# Editing an antibody Fv against a HEAT repeat protein

The starting design is an antibody Fv set against a largely helical surface of an Actinomycetes HEAT repeat-containing protein, possibly a single domain of it.

Target: MTAAKRFERAMRLMRRHDPQSQEDGFRLLLPHAADHVGELLQAFADEHDHGLRCWLLELIGAARSPAALPLLVEQLHGDDTSLREWAARGLRLLDTKPAREHLWRARADGLIG

Starting design: VH: QVQLVQSGAEVKKPGSSVKVSCKASGGTLRKLLISWVRQAPGQGLEWMGWIFLLMDRANYAQKFQGRVIITADESSNTAYMELNSLKSEDTAVYYCAKAGDGDDGIFSFFFVSALDIWGQGTMVTVSS VL: DIVLTQTPLSLPVSLGDQASISCRSSQSLLYVDGNNYLHWYLQKPGQSPKLLIYKTSNRASGVPDRFSGSGSGTDFTLKISRVEAEDLGVYFCSQSVRFYGSTFGAGTKLELK

Numbering runs sequentially along each chain, not by an antibody scheme. Binder residues are marked VH or VL; unmarked residues belong to the target.

In CDR-H2, VH Phe52, VH Leu54 and VH Met55 gather around the target's Trp86. VH Lys31 forms a salt bridge with Glu85, and VL Arg98 in CDR-L3 forms another with Glu23.

All structures and outcomes here are computed predictions, not laboratory measurements. Each mutant is compared with the reference, the best design so far.

## VH D56L + VH I106L

Would these edits help or hurt the interaction?

Result: They are predicted to hurt. VH Asp56 lies at the edge of His50 and Gly51, and VH Ile106 grazes Arg64 and Leu93. The mutant cannot be placed reliably, so contacts do not explain the loss.

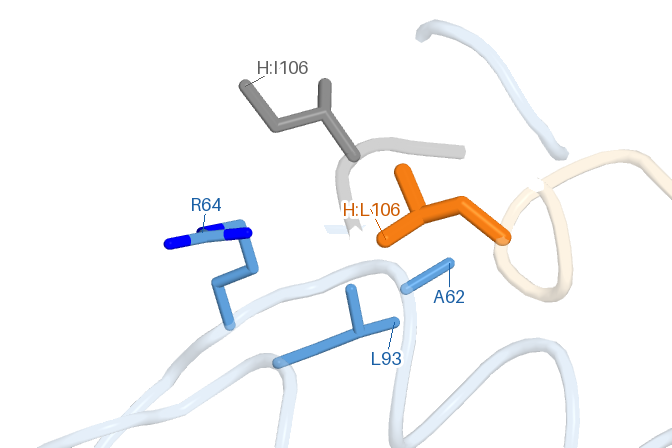
VH I106L overlaid on the reference pose near Arg64 and Leu93, with the old side chain gray, the new one orange and target residues blue. The close-ups each come from a single predicted structure, whose polar contacts are dashed; the text counts only contacts that most of the models share.

## VH R30T + VH F109Y

What does this pair do to binding?

Result: It greatly weakens predicted binding. VH Arg30 rests on Thr81 and hydrogen-bonds to Ser82, while VH Phe109 skims Glu58. Threonine may lack the reach, or the added hydroxyl may fit poorly, but the mutant's pose is uncertain.

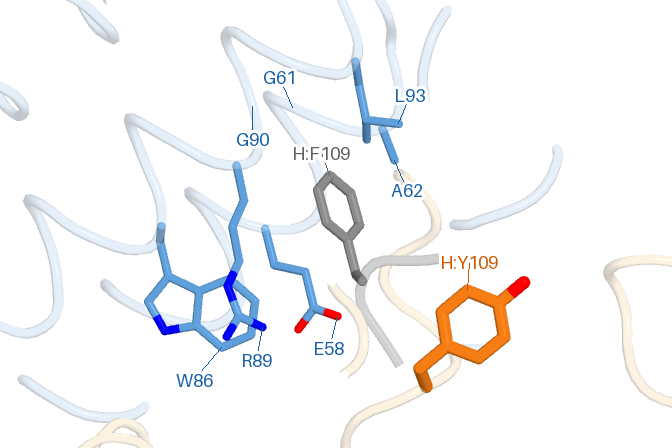
VH F109Y overlaid on the reference pose near Glu58, Trp86 and Arg89.

## VH I106L + VH A114G

How would these edits change engagement with the target?

Result: Modelled engagement strengthens, and this mutant becomes the reference. Where VH Ile106 only brushed the target, VH Leu106 packs against Arg89 and Arg92, and VH Phe107 gains contact with Glu85. VH position 114 makes no steady contact either way. Leucine's shape or glycine's flexibility may help CDR-H3 settle.

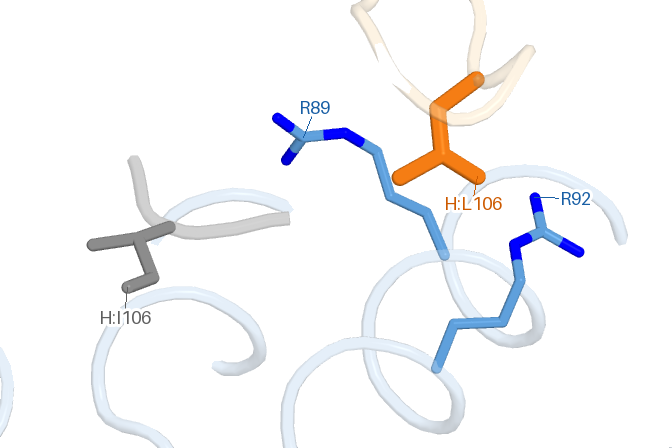
VH I106L beside Arg89 and Arg92, with the old binder overlaid on the new pose.

## VH V112Y + VL G101A

Does this pair reduce affinity?

Result: No, predicted affinity increases, and both edits join the reference. VH Val112 had no lasting contact, whereas the longer VH Tyr112 hydrogen-bonds to Glu23. VL position 101 stays without a steady partner. VH Leu106 loses its packing on Arg89, and VH Phe107 on Glu85 and Trp86. The new bond may outweigh those losses, though neither edit is tested alone.

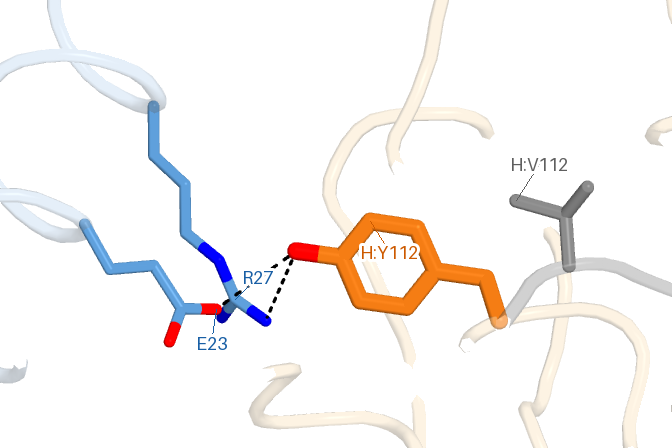
VH V112Y with Glu23 and Arg27.

## VH G105N + VH F109Y

Is this mutant worth synthesizing for tighter binding?

Result: No, it is expected to bind far worse. VH Asn105, like the glycine, finds no steady partner, and VH Tyr109 loses a faint contact with Glu58. Contacts explain little here, but both mutants containing VH F109Y fare badly, making the hydroxyl a suspect.

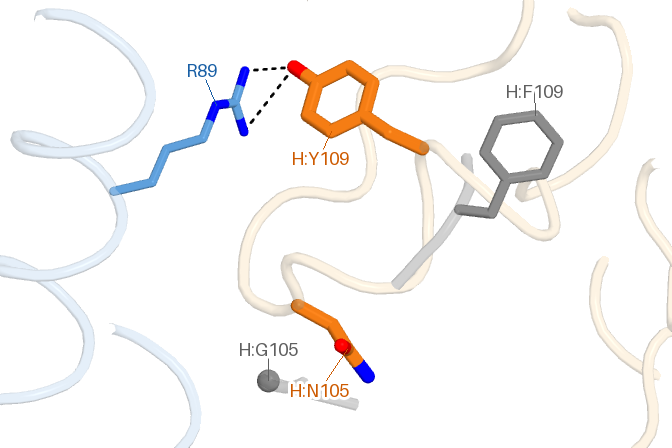
VH G105N + VH F109Y with Arg89.

## VL R98G + VL Y100F

Would this pair help or hurt the interaction?

Result: It hurts badly in the prediction. VL Gly98 cannot keep the salt bridge to Glu23. VL Phe100 still lies against Pro19 and Gln20 but also lets go of Glu23. Removing the positive charge near Arg27 apparently does not compensate.

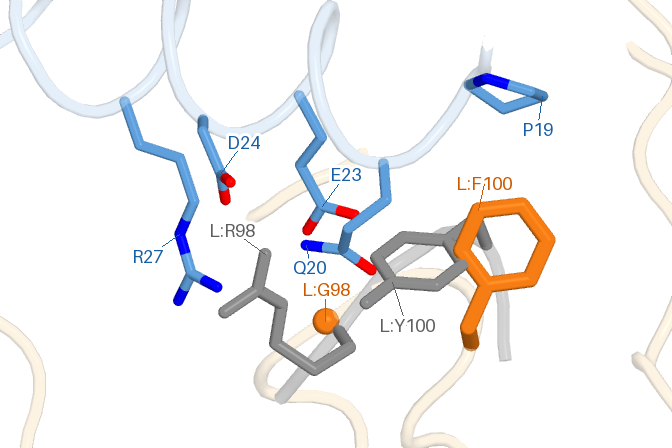
VL R98G + VL Y100F with Pro19, Gln20, Glu23 and Arg27.

## VH L54Q + VH R57E

What do these edits do to binding?

Result: Predicted binding weakens sharply, and no dependable pose emerges. VH Leu54 nestles against Ser82, Glu85 and Trp86, while VH Arg57 hydrogen-bonds to Gln22 and leans on Trp55. A polar amide and a negative charge plausibly suit these tryptophans less well.

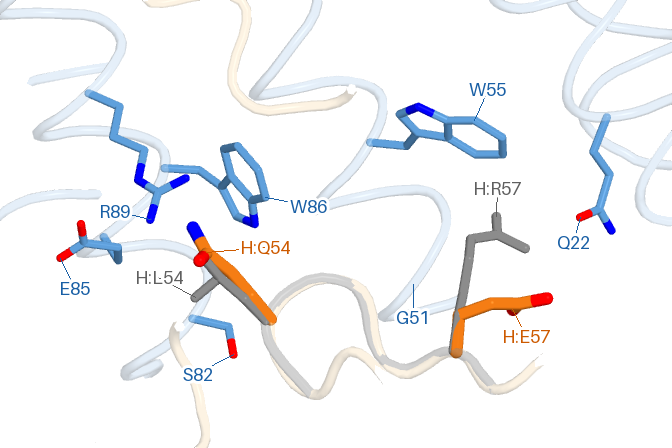
VH L54Q + VH R57E overlaid on the reference pose near Gln22, Trp55 and Trp86.

## VL R98G + VL F99K

How would this pair change engagement?

Result: Modelled engagement becomes much weaker. Glu23 loses its salt bridge with VL Arg98, along with packing and a backbone hydrogen bond from VL Phe99. The binder shifts, and VL Tyr100 leaves Pro19 and Glu23. VH Arg57 trades Trp55 for Gly51 and a salt bridge to Asp49, seemingly a poor exchange.

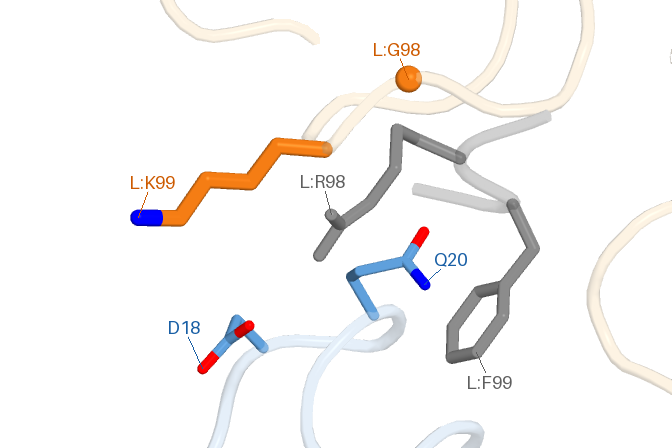
VL R98G + VL F99K near Asp18 and Gln20, with the old binder overlaid on the new pose.

## VH F52Y + VL Y100F

Do these edits reduce affinity?

Result: Yes, computed affinity decreases. VH Tyr52 keeps the contact with Trp86, but VL Phe100 leaves Pro19, Gln20 and Glu23 for Trp55. The hydroxyl of VL Tyr100 may help hold its ring near Glu23, although VH F52Y could also carry a cost.

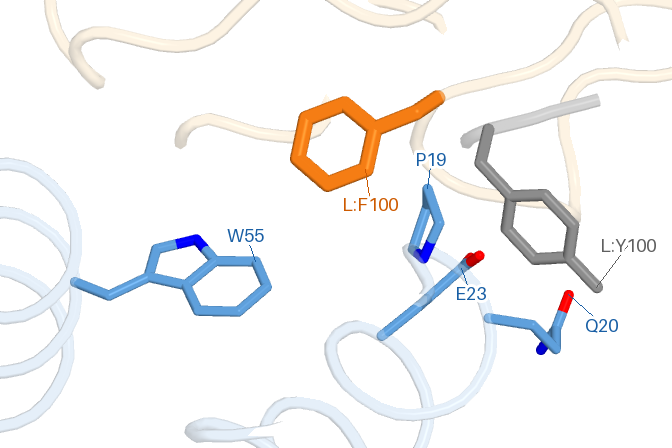
VL Y100F with Pro19, Gln20, Glu23 and Trp55.

## VH M55N + VH F107V

Is this mutant worth making for tighter binding?

Result: No, it is predicted to bind worse. VH Met55 fits against Cys54, Trp55 and Trp86, which the shorter, polar asparagine only grazes. VH Val107 loses the phenylalanine's contact with Arg89. The lost packing probably outweighs a new backbone hydrogen bond from VH Leu54 to Ser82.

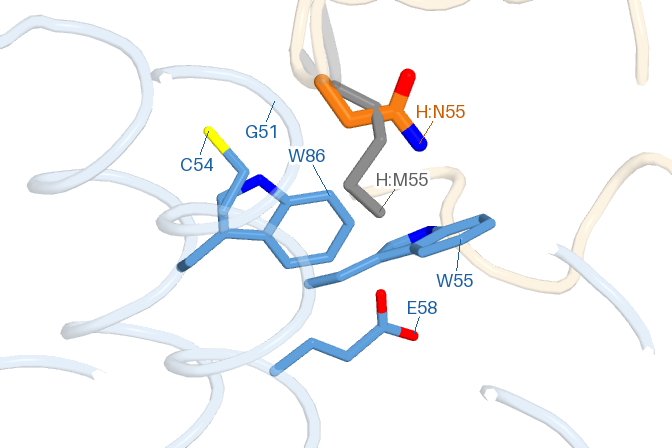
VH M55N with Cys54, Trp55 and Trp86.

## VH L54F + VH M55G

Would these edits help or hurt?

Result: They are predicted to hurt severely, leaving the pose unresolved. Both original side chains press on Trp86. Glycine removes one entirely, and a rigid phenyl ring may not fit where leucine does.

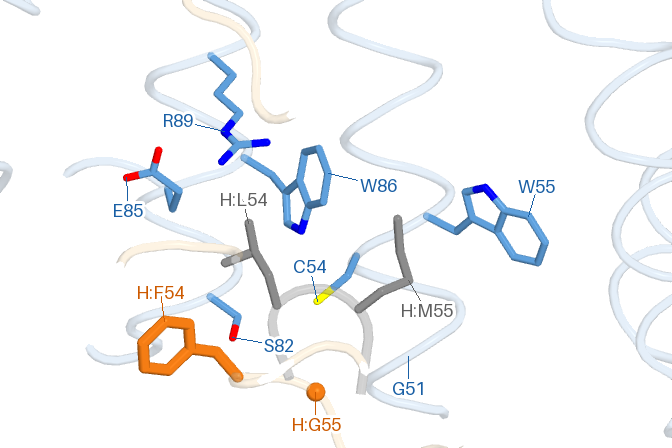
VH L54F + VH M55G overlaid on the reference pose near Trp55, Glu85 and Trp86.

## VH G105Q + VH F107D

What does this pair do to binding?

Result: It greatly weakens modelled binding. VH Gln105 gains a backbone hydrogen bond to Arg89, but VH Asp107 hardly reaches that arginine. Aromatic packing may serve better here than an opposite charge, or the loop may need the flexibility of VH Gly105.

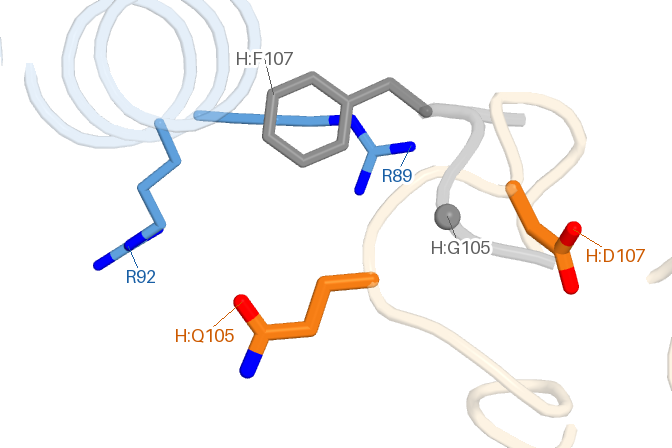
VH G105Q + VH F107D near Arg89 and Arg92, with the old binder overlaid on the new pose.

## VH L53N + VH M55I

How would these edits change engagement?

Result: Predicted engagement falls steeply. The contacts do not show why: VH Asn53 skims Ser82 as leucine did, and VH Ile55 keeps methionine's partners, Cys54, Trp55 and Trp86. Isoleucine's branching or asparagine's polarity might disturb the loop.

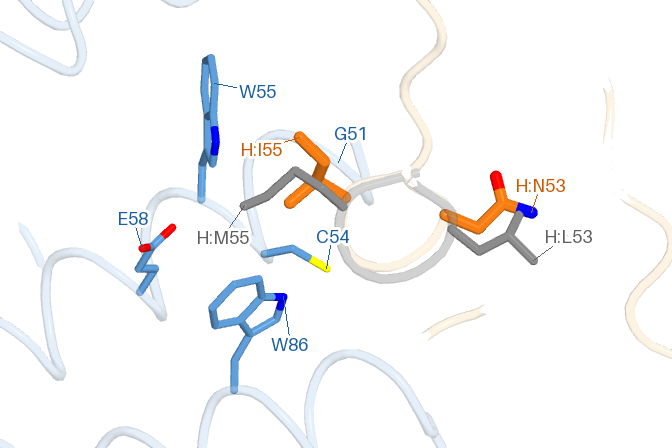
VH L53N + VH M55I with Cys54, Trp55 and Trp86.

## VL R98L + VL Y100I

Does this pair reduce affinity?

Result: Yes, predicted affinity drops a great deal. VL Leu98 gives up the salt bridge to Glu23, and VL Ile100 keeps Pro19 and Glu23 but loses Gln20. Purely hydrophobic side chains seem a poor match for this polar patch.

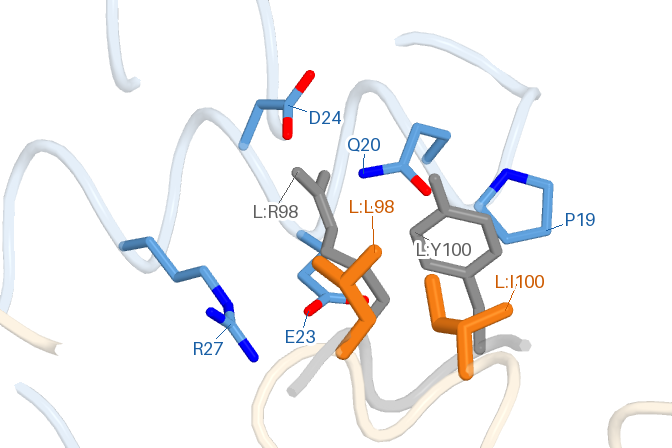
VL R98L + VL Y100I with Pro19, Gln20, Glu23 and Arg27.

## VH K31Y + VL R98E

Is this mutant worth synthesizing for higher affinity?

Result: No, it is expected to bind far worse and has no reliable pose. The edits remove the positive partners of Glu85 and Glu23, and VL Glu98 may also repel Glu23.

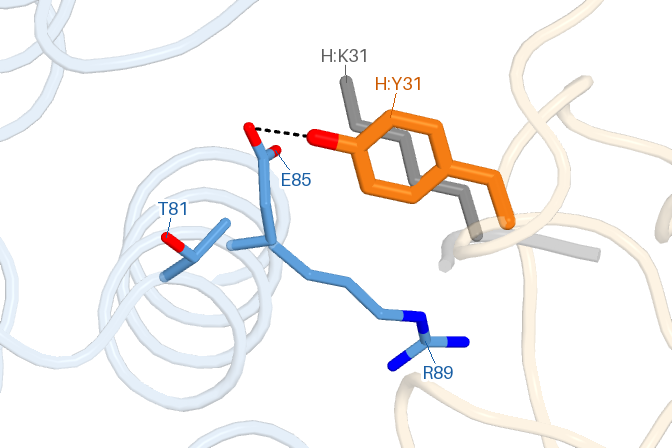
VH K31Y with Thr81, Glu85 and Arg89.

## VH R57K + VH Y112R

Would this pair help or hurt the interaction?

Result: It hurts greatly in the model. VH Lys57 keeps the charge but loses the Gln22 hydrogen bond and Trp55 packing, while VH Arg112 loses tyrosine's bond to Glu23. VH Asn59 leaves Pro19 and VL Tyr100 leaves Glu23, though CDR-H3 regains packing on Arg89 and Trp86. Positive charge alone appears insufficient.

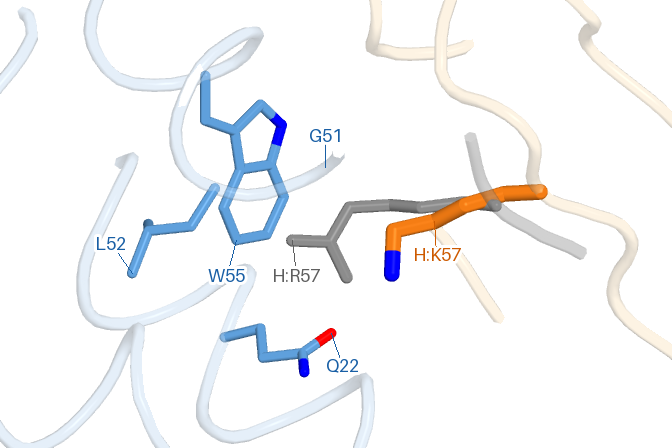
VH R57K with Gln22 and Trp55.

## VH R30Y + VH S108K

What do these edits do to binding?

Result: Computed binding becomes much weaker. VH Tyr30 keeps arginine's contact with Thr81 and adds packing and hydrogen bonding to Ser82, so contacts do not explain the drop. VH Ser108 grazed Glu58, whereas VH Lys108 brushes Arg89, where charge repulsion is possible.

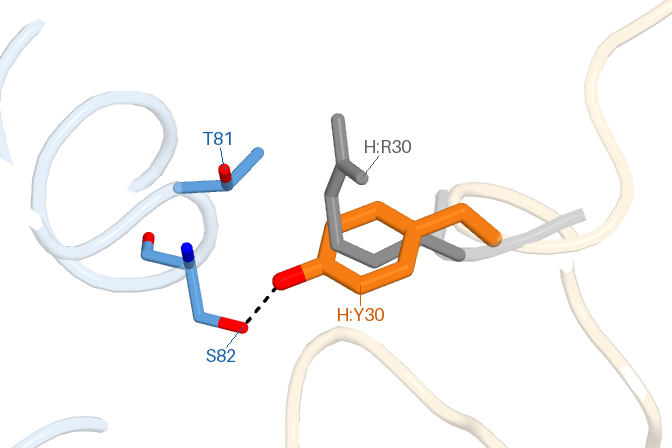
VH R30Y with Thr81 and Ser82.

## The final design

The best design carries VH I106L + VH V112Y + VH A114G + VL G101A. It is predicted to bind far better than the start, with a confidently modelled interface.

Final design: VH: QVQLVQSGAEVKKPGSSVKVSCKASGGTLRKLLISWVRQAPGQGLEWMGWIFLLMDRANYAQKFQGRVIITADESSNTAYMELNSLKSEDTAVYYCAKAGDGDDGLFSFFFYSGLDIWGQGTMVTVSS VL: DIVLTQTPLSLPVSLGDQASISCRSSQSLLYVDGNNYLHWYLQKPGQSPKLLIYKTSNRASGVPDRFSGSGSGTDFTLKISRVEAEDLGVYFCSQSVRFYASTFGAGTKLELK

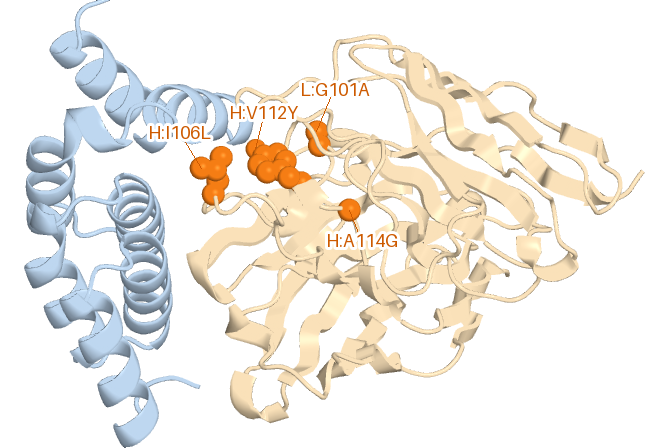
The final complex, with the target pale blue, the binder pale orange and side chains that differ from the start as orange spheres.

## What does this target want from a binder?

The predictions favor hydrophobic packing around Trp55 and Trp86, supplied by VH Phe52, VH Leu54 and VH Met55, with VH Arg57 spanning Trp55 and Gln22. They also favor partners for the glutamates: VH Lys31 for Glu85, and VL Arg98, VL Phe99, VL Tyr100 and VH Tyr112 for Glu23. In CDR-H3, they favor VH Leu106 together with VH Gly114, and an aromatic VH Phe107 against Arg89.

Because the edits come in pairs, individual preferences remain inferences. The predictions argue against removing VL Arg98, making the hydrophobic CDR-H2 residues smaller or more polar, replacing VH Gly105, or introducing VH Tyr109. Even conservative swaps and added hydrogen bonds appear in mutants that fare much worse.